# An antibody Fv against a bacterial DUF488 protein

The target is a bacterial DUF488 domain-containing protein, and the sequence used here may represent a single domain of it. The site consists mainly of loops bearing aromatic and basic side chains, bordered by helices and a strand.

Target sequence: MTKPPFPASHLRVKRAYEPAASDDGTRLLVDRLWPRGLSRDKADVSDWLKDIAPSTALRQWFGHDPDRWAEFQHRYEIELQQHPSELERIRALAKKQTVTLVYGAHDELHNNAVALRNFLLRGKAGRSAIQKD

Starting Fv: VH: QVQLQQSGPRLVRPSQTLSLTCAISGDSVSSDLRIWSWIRQSPSRGLEWLGRTLYASRWLDDYAVSVKSRITVNPDTSRNQFTLQLNSVTPEDTALYYCARDGIINGDIIPAFAYWGQGTLVTVSS VL: QSALTQPASVSGSPGQSITISCTGTSSEILDGDYISWYQQHPDKAPKVLLYEVSKRPSGVSSRFSGSKSGNTASLTISGLQAEDQADYHCSSVLSNLEDVFGGGTKLTVL

Backbone model:
């Protein structure tokens, strides 16, 4: 198994609607659209990385269907390869501090923040070998 | 088959409180990411969003700056409804009032008012 | 004044295509991806036609399409029909996260 490029405990996911906590560290919103009904002060995010989020077409195709989760991760990885600067920024932050990827989706297990975290934790050798399952 | 049924008075005197109720069927006011809003419409100002309430890990609310000092939107889980209270009304508050829901439709987040109540015309007059 | 400007009226003949514009009047509009369009017939509540600029909810005709260029969103109605005579409202989200509506456009079908 390829060693992660930083400690896995440094990269967390948290739903945007949950209260921010001091141990969240740097809080990065990774949705394309701002979470509905959530004010900026309640979100308490350090930055909004909307361009790293899945495309609108990919999000709509996925539709939060668990049967599509493996294929969603594969397609999202292809999109992520178009954002190397943003990916390196997140990895660089996570080397030295806690980074929390913040998301708005209802499904806490099958969402873009979880997919992004899974991708970021893989080393270079593992990036091109996404498995279904 | 989400339905929103409005009720409340149609005439309110200046300086009094306008109170309206929106009863929900086919959904729950506390369902995750359903956003329950009040919107009003007048000939001079068109459609105006007034405020919202929603449950997502906790109860959240937000109000339009223009009415923020006078408005409250309250969910009532036991009756499956939500209410508008607008204090200290003036004739400028005369409008057709709607309740509406946005948020999740069929598992997707749809940031649009997809369900509307029937409307309640409220006149503020002596 | 609304942060979204629409023409007060437009007209067209059956079978034509028409376009209704919605222009942000300030840089305070949040990103513009939250553009929605509503149709409202007399004495009825608005009905959503489009959300996220161009997405149609289930049951909305493909004759309704949307686009955005710069600070202006557009609703296009192709194959105009008599039933399309209504008021049309755009909406978006301000940077303070309030929902905002345009002033509305009355479409007359001649």
């Amino acid at each position: 198994m390829t060693k992660p490029p930083f400690p896995a405990s440094h990269l967390r996911v948290k739903r945007a609607y949950e209260p921010a906590a001091s141990d969240d560290g740097t809080r990065l919103l990774v949705d394309r659209l701002w979470p509905r009904g959530l004010s900026r002060d309640k979100a308490d995010v350090s930055d909004w990385l909307k361009d790293i989020a899945p495309s609108t077409a990919l999000r709509q195709w996925f539709g939060h269907d668990p049967d599509r989760w493996a294929e969603f991760q594969h397609r999202y990885e292809i999109e992520l390869q178009q954002h190397p600067s943003e990916l390196e920024r997140i990895r660089a932050l996570a080397k030295k501090q806690t980074v929390t990827l913040v998301y708005g989706a209802h499904d806490e297990l099958h969402n873009n923040a979880v997919a992004l975290r899974n991708f970021l934790l893989r080393g270079k050798a593992g990036r091109s070998a996404i498995q279904k399952d | 088959q989400v339905q929103l049924q409005q009720s409340g008075p149609r005439l309110v005197r200046p300086s009094q409180t306008l109170s309206l109720t929106c009863a929900i069927s086919g959904d729950s006011v506390s369902s995750d990411l359903r956003i329950w809003s009040w919107i009003r419409q007048s000939p001079s100002r068109g459609l105006e969003w007034l405020g919202r309430t929603l449950y997502a890990s906790r109860w959240l609310d937000d109000y339009a700056v223009s009415v923020k000092s006078r408005i409250t939107v309250n969910p009532d889980t036991s009756r499956n409804q939500f209410t508008l209270q607008l204090n200290s009304v003036t004739p400028e508050d005369t409008a057709l009032y709607y309740c509406a829901r946005d948020g999740i439709i069929n598992g997707d987040i749809i940031p649009a008012f997809a369900y509307w109540g029937q409307g309640t015309l409220v006149t503020v007059s002596s | 004044q609304s942060a979204l400007t629409q023409p007060a009226s437009v007209s067209g003949s059956p079978g034509q295509s028409i376009t209704i514009s919605c222009t942000g009047t300030s840089s305070e509009i949040l990103d513009g991806d939250y553009i929605s369009w509503y149709q409202q017939h007399p004495d009825k509540a608005p009905k959503v036609l489009l959300y996220e600029v161009s997405k149609r909810p289930s049951g909305v005709s493909s004759r309704f399409s949307g686009s955005k260029s710069g600070n202006t969103a557009s609703l296009t109605i192709s194959g105009l029909q008599a039933e399309d005579q209504a008021d049309y409202h755009c909406s978006s989200v301000l940077s303070n996260l309030e929902d905002v509506f345009g002033g509305g456009t009355k479409l007359t079908v001649l």

All structures and effects described here come from computational prediction rather than measurement, and real binding may differ. Antibody residues carry the prefix H: or L: for the heavy or light chain and are numbered sequentially along each chain; target residues have no prefix. Each variant is made from the template, the best design up to that point.

In the starting model, the heavy chain covers R15, Y17 and H106, while the light chain reaches L33, W34, K50 and R59. The chains meet around R36, which forms salt bridges with H:D102 and L:D99.

## The R36 loop and its flanks

The first variant is H:D32R + L:Y34R + L:L97N. H:D32 pairs with R15 and hydrogen-bonds to H106. L:Y34 lies against L33, W34 and R36 and bonds to the W34 backbone, while L:L97 touches W34, S39 and R40. Computed binding goes down. The pose shifts, with H:R32 near R15, L:R34 near R36, and L:N97 bonded to the L38 backbone. Repulsion between like charges is a likely cause, although the mutations cannot be separated here.

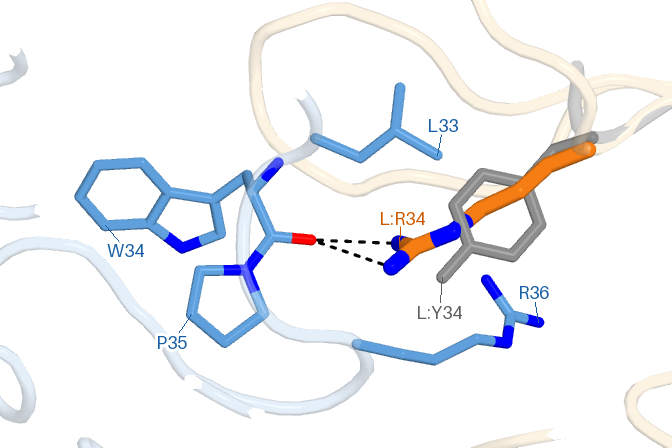
L:Y34R, with the old side chain in gray, the new one in orange, and target residues L33, W34, P35 and R36 in blue. Each close-up shows one of several predicted models, with close polar atoms joined by dashes; the text follows the consensus of the predictions, so the two can differ.

H:P111I replaces a CDR-H3 proline that rests against R36. This variant ranks worse. The Fv adopts a different pose, in which the isoleucine meets A92, K95 and K96. The rigid proline may help hold the loop in a shape suited to the original site.

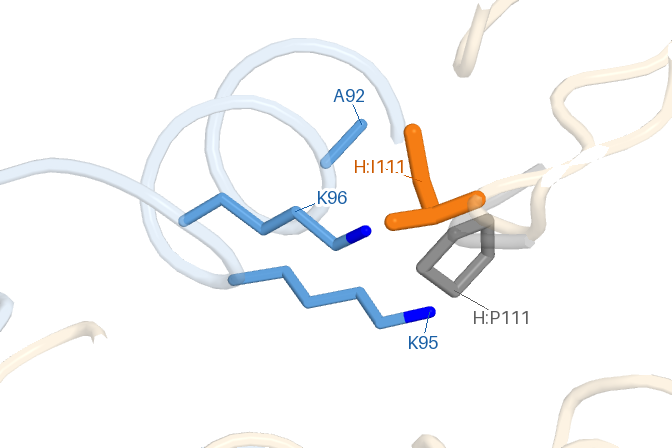
H:P111I beside A92, K95 and K96, with the old binder laid onto the new pose.

In H:L33I + H:I104E + L:S95D, the original leucine touches Y17 and H106, the isoleucine has no consistent partner, and the serine bonds to R40 through its own backbone. The combination is predicted to be severely damaging. No reliable pose emerges, so contacts cannot explain the loss.

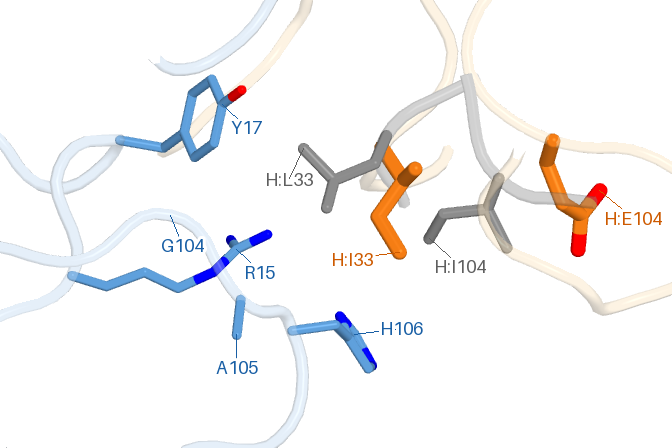
H:L33I + H:I104E with R15, Y17 and the G104 to H106 segment.

H:I109N + L:E52K + L:L97N alters an isoleucine that grazes R59, a glutamate that pairs with R59 and touches L33, and the leucine beside W34, S39 and R40. It comes out far behind in the prediction. Again the Fv cannot be placed with confidence. Positive charges introduced near R59 and R40 are plausible liabilities, but there is no dependable structure to support this.

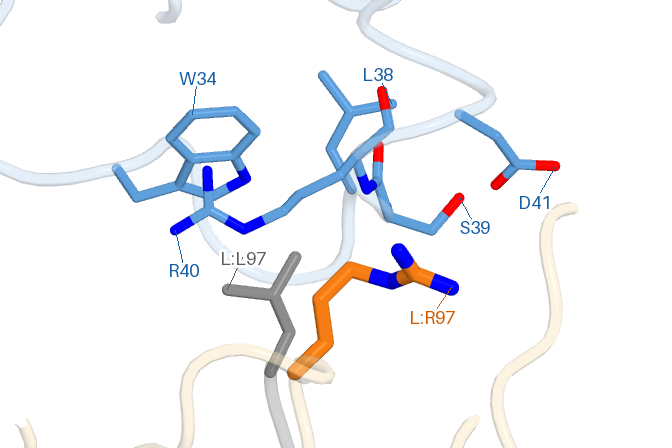
L:L97R laid onto the earlier pose, with W34 and the L38 to D41 segment.

## The light-chain edge and neighbouring heavy-chain loops

L:L97N is next made alone, exchanging the hydrophobic side chain against W34, S39 and R40 for a polar one. Computed binding goes up, and this variant becomes the template. The asparagine touches S39 and hydrogen-bonds to the L38 backbone, although L:L30 loses W48 and L:D31 loses its salt bridge to K50. Exposed loop backbone may be a poor setting for a bulky hydrophobic group. The result also points to one or both arginines as the problem in the first variant.

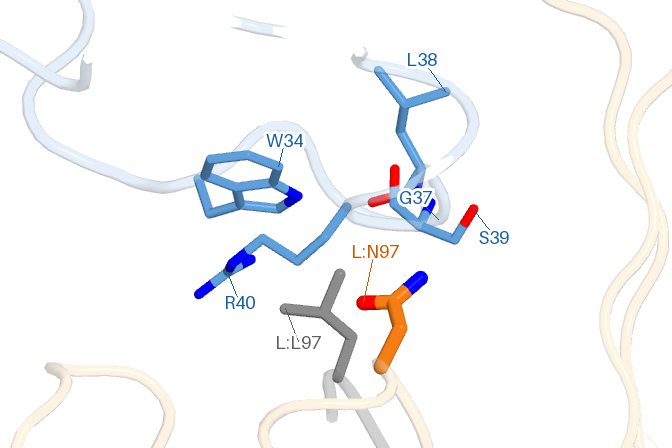
L:L97N with W34 and the G37 to R40 segment.

H:L33E + L:K55F + L:N97G removes that asparagine, together with the leucine against Y17 and H106 and a lysine against Q60. The variant ranks better, and all three mutations are carried forward. H:E33 retains H106, L:F55 spreads across T56 and Q60, and L:G97 only brushes S39. Elsewhere, H:R52 bonds to the G37 backbone and no longer crowds the like-charged R36, H:D62 pairs with K42, and H:I104 reaches Y17. Broader helix coverage and relief of repulsion may both contribute. The asparagine's hydrogen bond is evidently dispensable in this setting.

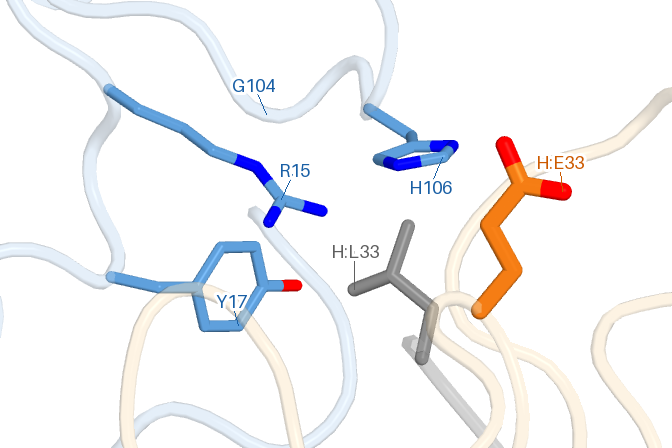
H:L33E with R15, Y17, G104 and H106.

H:G103Y + L:D31G + L:S95D follows. In the current template, H:G103 and L:S95 make only marginal contact with R36 and R40, respectively. L:D31 touches L33, W34 and W48, bonds to the W34 backbone and again pairs with K50. The result is a much poorer predicted binder. L:G31 keeps only a faint contact with K50, H:Y103 gains nothing at R36, and L:D95 bonds to R40 through its backbone. Removing the aspartate's network is the most visible explanation, though that mutation is not tested alone.

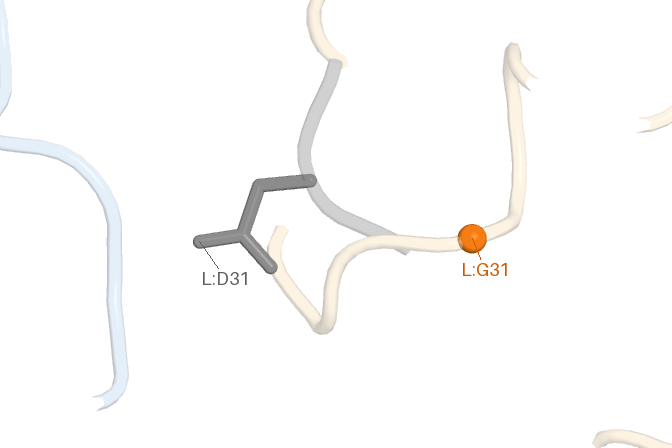
L:D31G, with no target residue close enough to be drawn.

H:N106D adds a charge to a CDR-H3 position at the fringe of R59 and Q60. The mutation is predicted to be tolerated, with essentially no change in rank, and the template stays as it is. The aspartate touches H64 but forms no salt bridge with R59, which may explain why its charge brings no benefit.

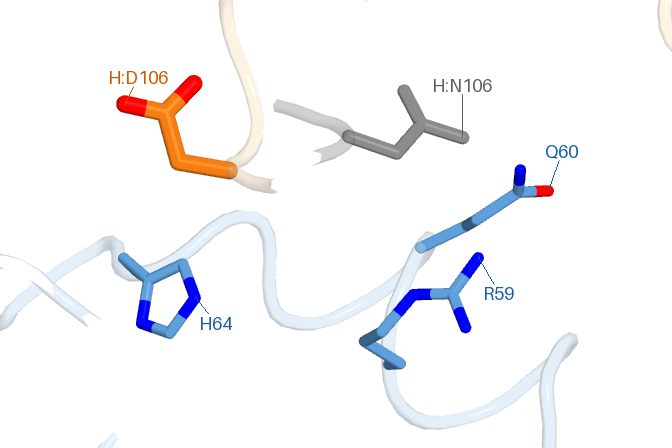
H:N106D with R59, Q60 and H64.

## The Y17 surface and the W34 to L38 loop

H:L54F + H:D108F + L:V93W introduces aromatic rings in both chains. H:L54 skims Y17 and G37, H:D108 has no persistent target contact, and L:V93 just reaches R36. This variant comes out ahead in the prediction and becomes the template. H:F54 now lies against Y17 and G37, while L:W93 extends along W34, P35, R36, G37 and L38. L:S95 gains a backbone hydrogen bond with R40, although the bonds from H:R52 to G37 and L:D31 to W34 disappear. The larger side chains probably fill space that leucine and valine leave open. H:F108 still has no steady partner, and the share of each mutation is unknown.

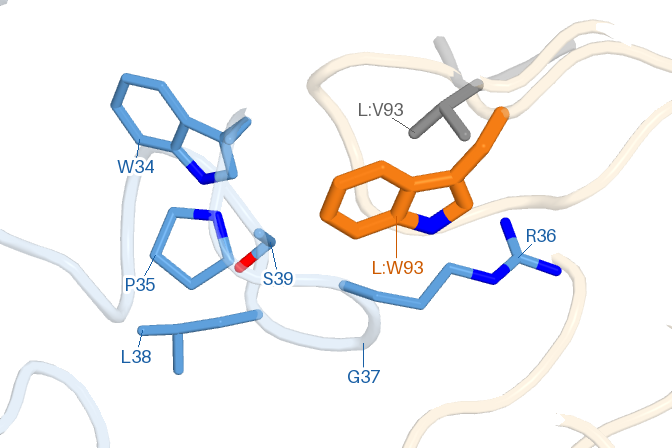
L:V93W with the target loop from W34 to S39.

H:D32N + H:E33R + L:Y34F replaces the aspartate paired with R15 and the glutamate beside H106, and takes the hydroxyl from the tyrosine bonded to the W34 backbone. Computed binding goes down sharply. Both new heavy-chain residues still contact H106, but the R15 salt bridge is gone. L:F34 keeps L33 and R36 while losing W34. The polar interactions therefore seem to matter, although the cost cannot be divided between the chains.

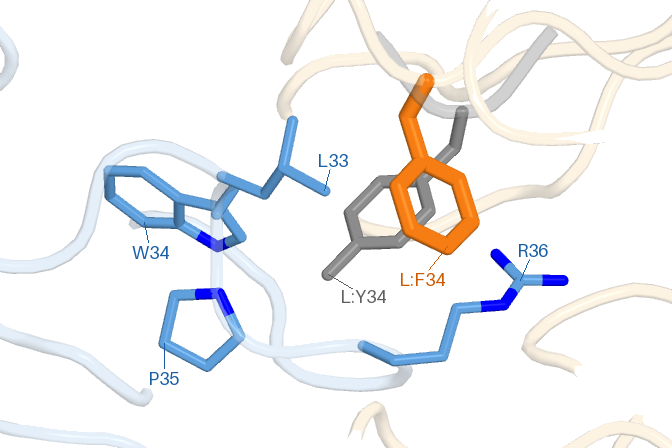
L:Y34F with L33, W34, P35 and R36.

With H:E33L + H:F54S + H:A56E, the residues replaced are the glutamate at H106, the ring over Y17 and G37, and an alanine against Y17. The variant ranks far worse. H:L33 maintains contact with H106, but H:S54 has no lasting contact with the target. H:E56 stays against Y17 and pairs with R15, while H:D32 and H:S57 lose their bonds to that arginine. The new salt bridge appears merely to displace existing interactions, just as Y17 loses some of its cover.

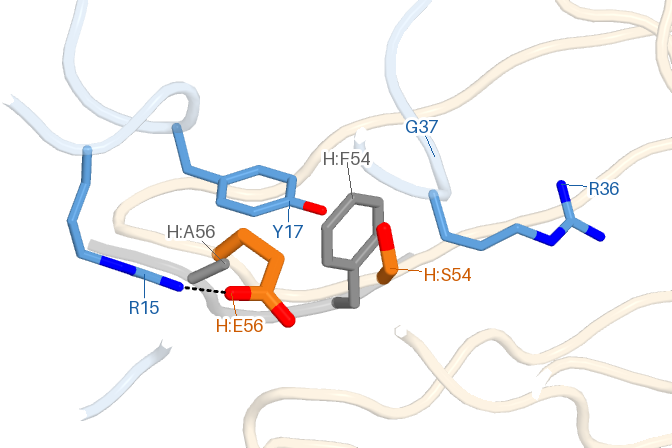
H:A56E + H:F54S with R15, Y17, R36 and G37.

## The surroundings of R15 and W34

H:D32G + H:D102T + L:Y34I changes the acidic partners of R15 and R36 in the heavy chain, along with the tyrosine against L33, W34 and R36. Together these mutations are predicted to be damaging. H:G32 disengages, H:T102 touches R36 without a charge to offer, and L:I34 only grazes L33. L:W93 also loses P35 and G37. H:E33 takes over the pairing with R15 and L:D31 pairs with K50, which may partly offset the poorer fit around R36.

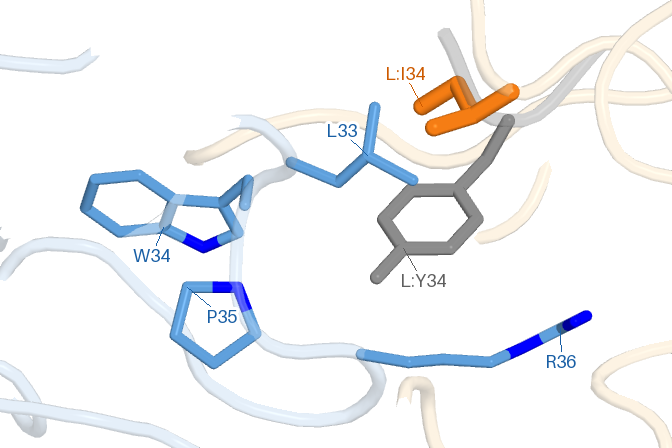
L:Y34I with L33, W34, P35 and R36.

H:S57D + H:L60Y + L:Y34R replaces the same tyrosine, a leucine against Y17, and a serine that bonds to R15 and touches Y17 and E18. It falls far behind in the prediction. H:D57 gains a salt bridge with R15 but sits close to the acidic E18 and E108. H:Y60 adds contact with L38 and a bond to the Y17 backbone, whereas L:R34 retains only L33. Charge repulsion and the loss of L:Y34 plausibly outweigh the new bonds.

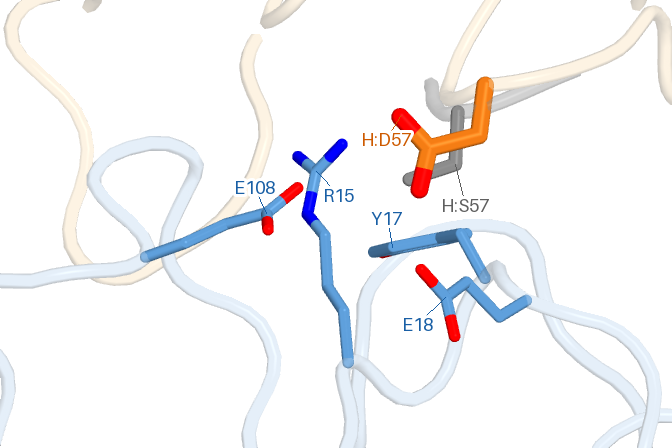
H:S57D with R15, Y17, E18 and E108.

In H:D32Y + H:I105L + H:F113W, the original aspartate engages R15 and H106, the isoleucine has no regular contact, and the phenylalanine lies at the edge of R36. The variant is a poorer predicted binder. H:L105 reaches L33 and R59, and H:W113 remains marginal. H:Y32 touches H106 but gives up R15, and L:Y34, though unchanged, loses its hold on W34. The added hydrophobic contact seems insufficient to repay these losses.

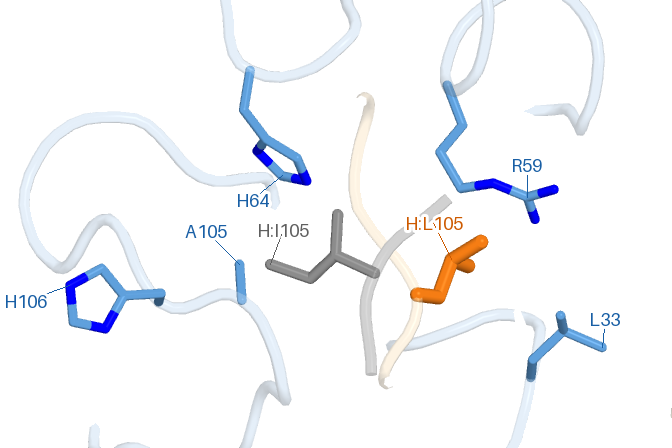
H:I105L with L33, R59, H64, A105 and H106.

## The interface as a whole

The best design is the template established by H:L54F + H:D108F + L:V93W. Relative to the start, it carries H:L33E + H:L54F + H:D108F + L:K55F + L:V93W + L:L97G. It ranks far better than the starting Fv, and its interface is predicted with confidence.

Final Fv: VH: QVQLQQSGPRLVRPSQTLSLTCAISGDSVSSDERIWSWIRQSPSRGLEWLGRTFYASRWLDDYAVSVKSRITVNPDTSRNQFTLQLNSVTPEDTALYYCARDGIINGFIIPAFAYWGQGTLVTVSS VL: QSALTQPASVSGSPGQSITISCTGTSSEILDGDYISWYQQHPDKAPKVLLYEVSFRPSGVSSRFSGSKSGNTASLTISGLQAEDQADYHCSSWLSNGEDVFGGGTKLTVL

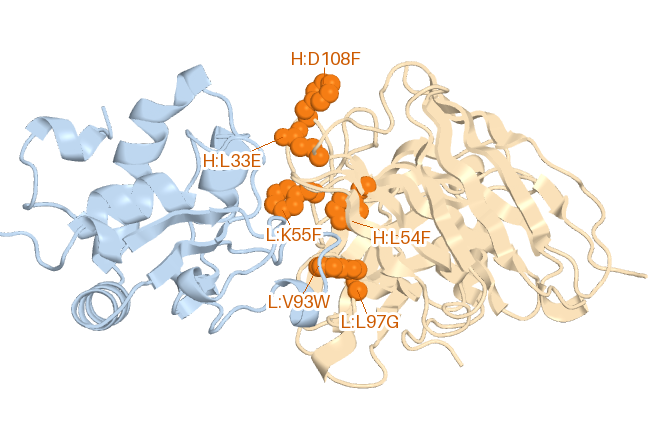
The final complex, with the target in pale blue, the binder in pale orange, and side chains that differ from the start as orange spheres.

The predictions favor acidic side chains facing the target's arginines: H:D32 at R15, H:D102 and L:D99 at R36, and L:E52 at R59. They also favor aromatic rings over its loops and helix surface, with L:W93 along W34 to L38, H:F54 at Y17 and G37, and L:F55 at T56 and Q60. Tyrosine appears well suited to L:34, where it combines close packing with a bond to the W34 backbone. Every variant replacing H:D32 or L:Y34 ranks worse, although this evidence, like that for the added rings, comes from combined mutations. Single mutations support keeping proline at H:111 and prefer asparagine to leucine at L:97, where glycine is also accommodated.

The changes to avoid, according to the predictions, are positive charges beside the target's arginines, small residues in place of well-engaged ones, and extra acids that compete for R15 or approach E18 and E108. New contacts appear to help most when they leave the existing interactions with R15, W34 and R36 intact.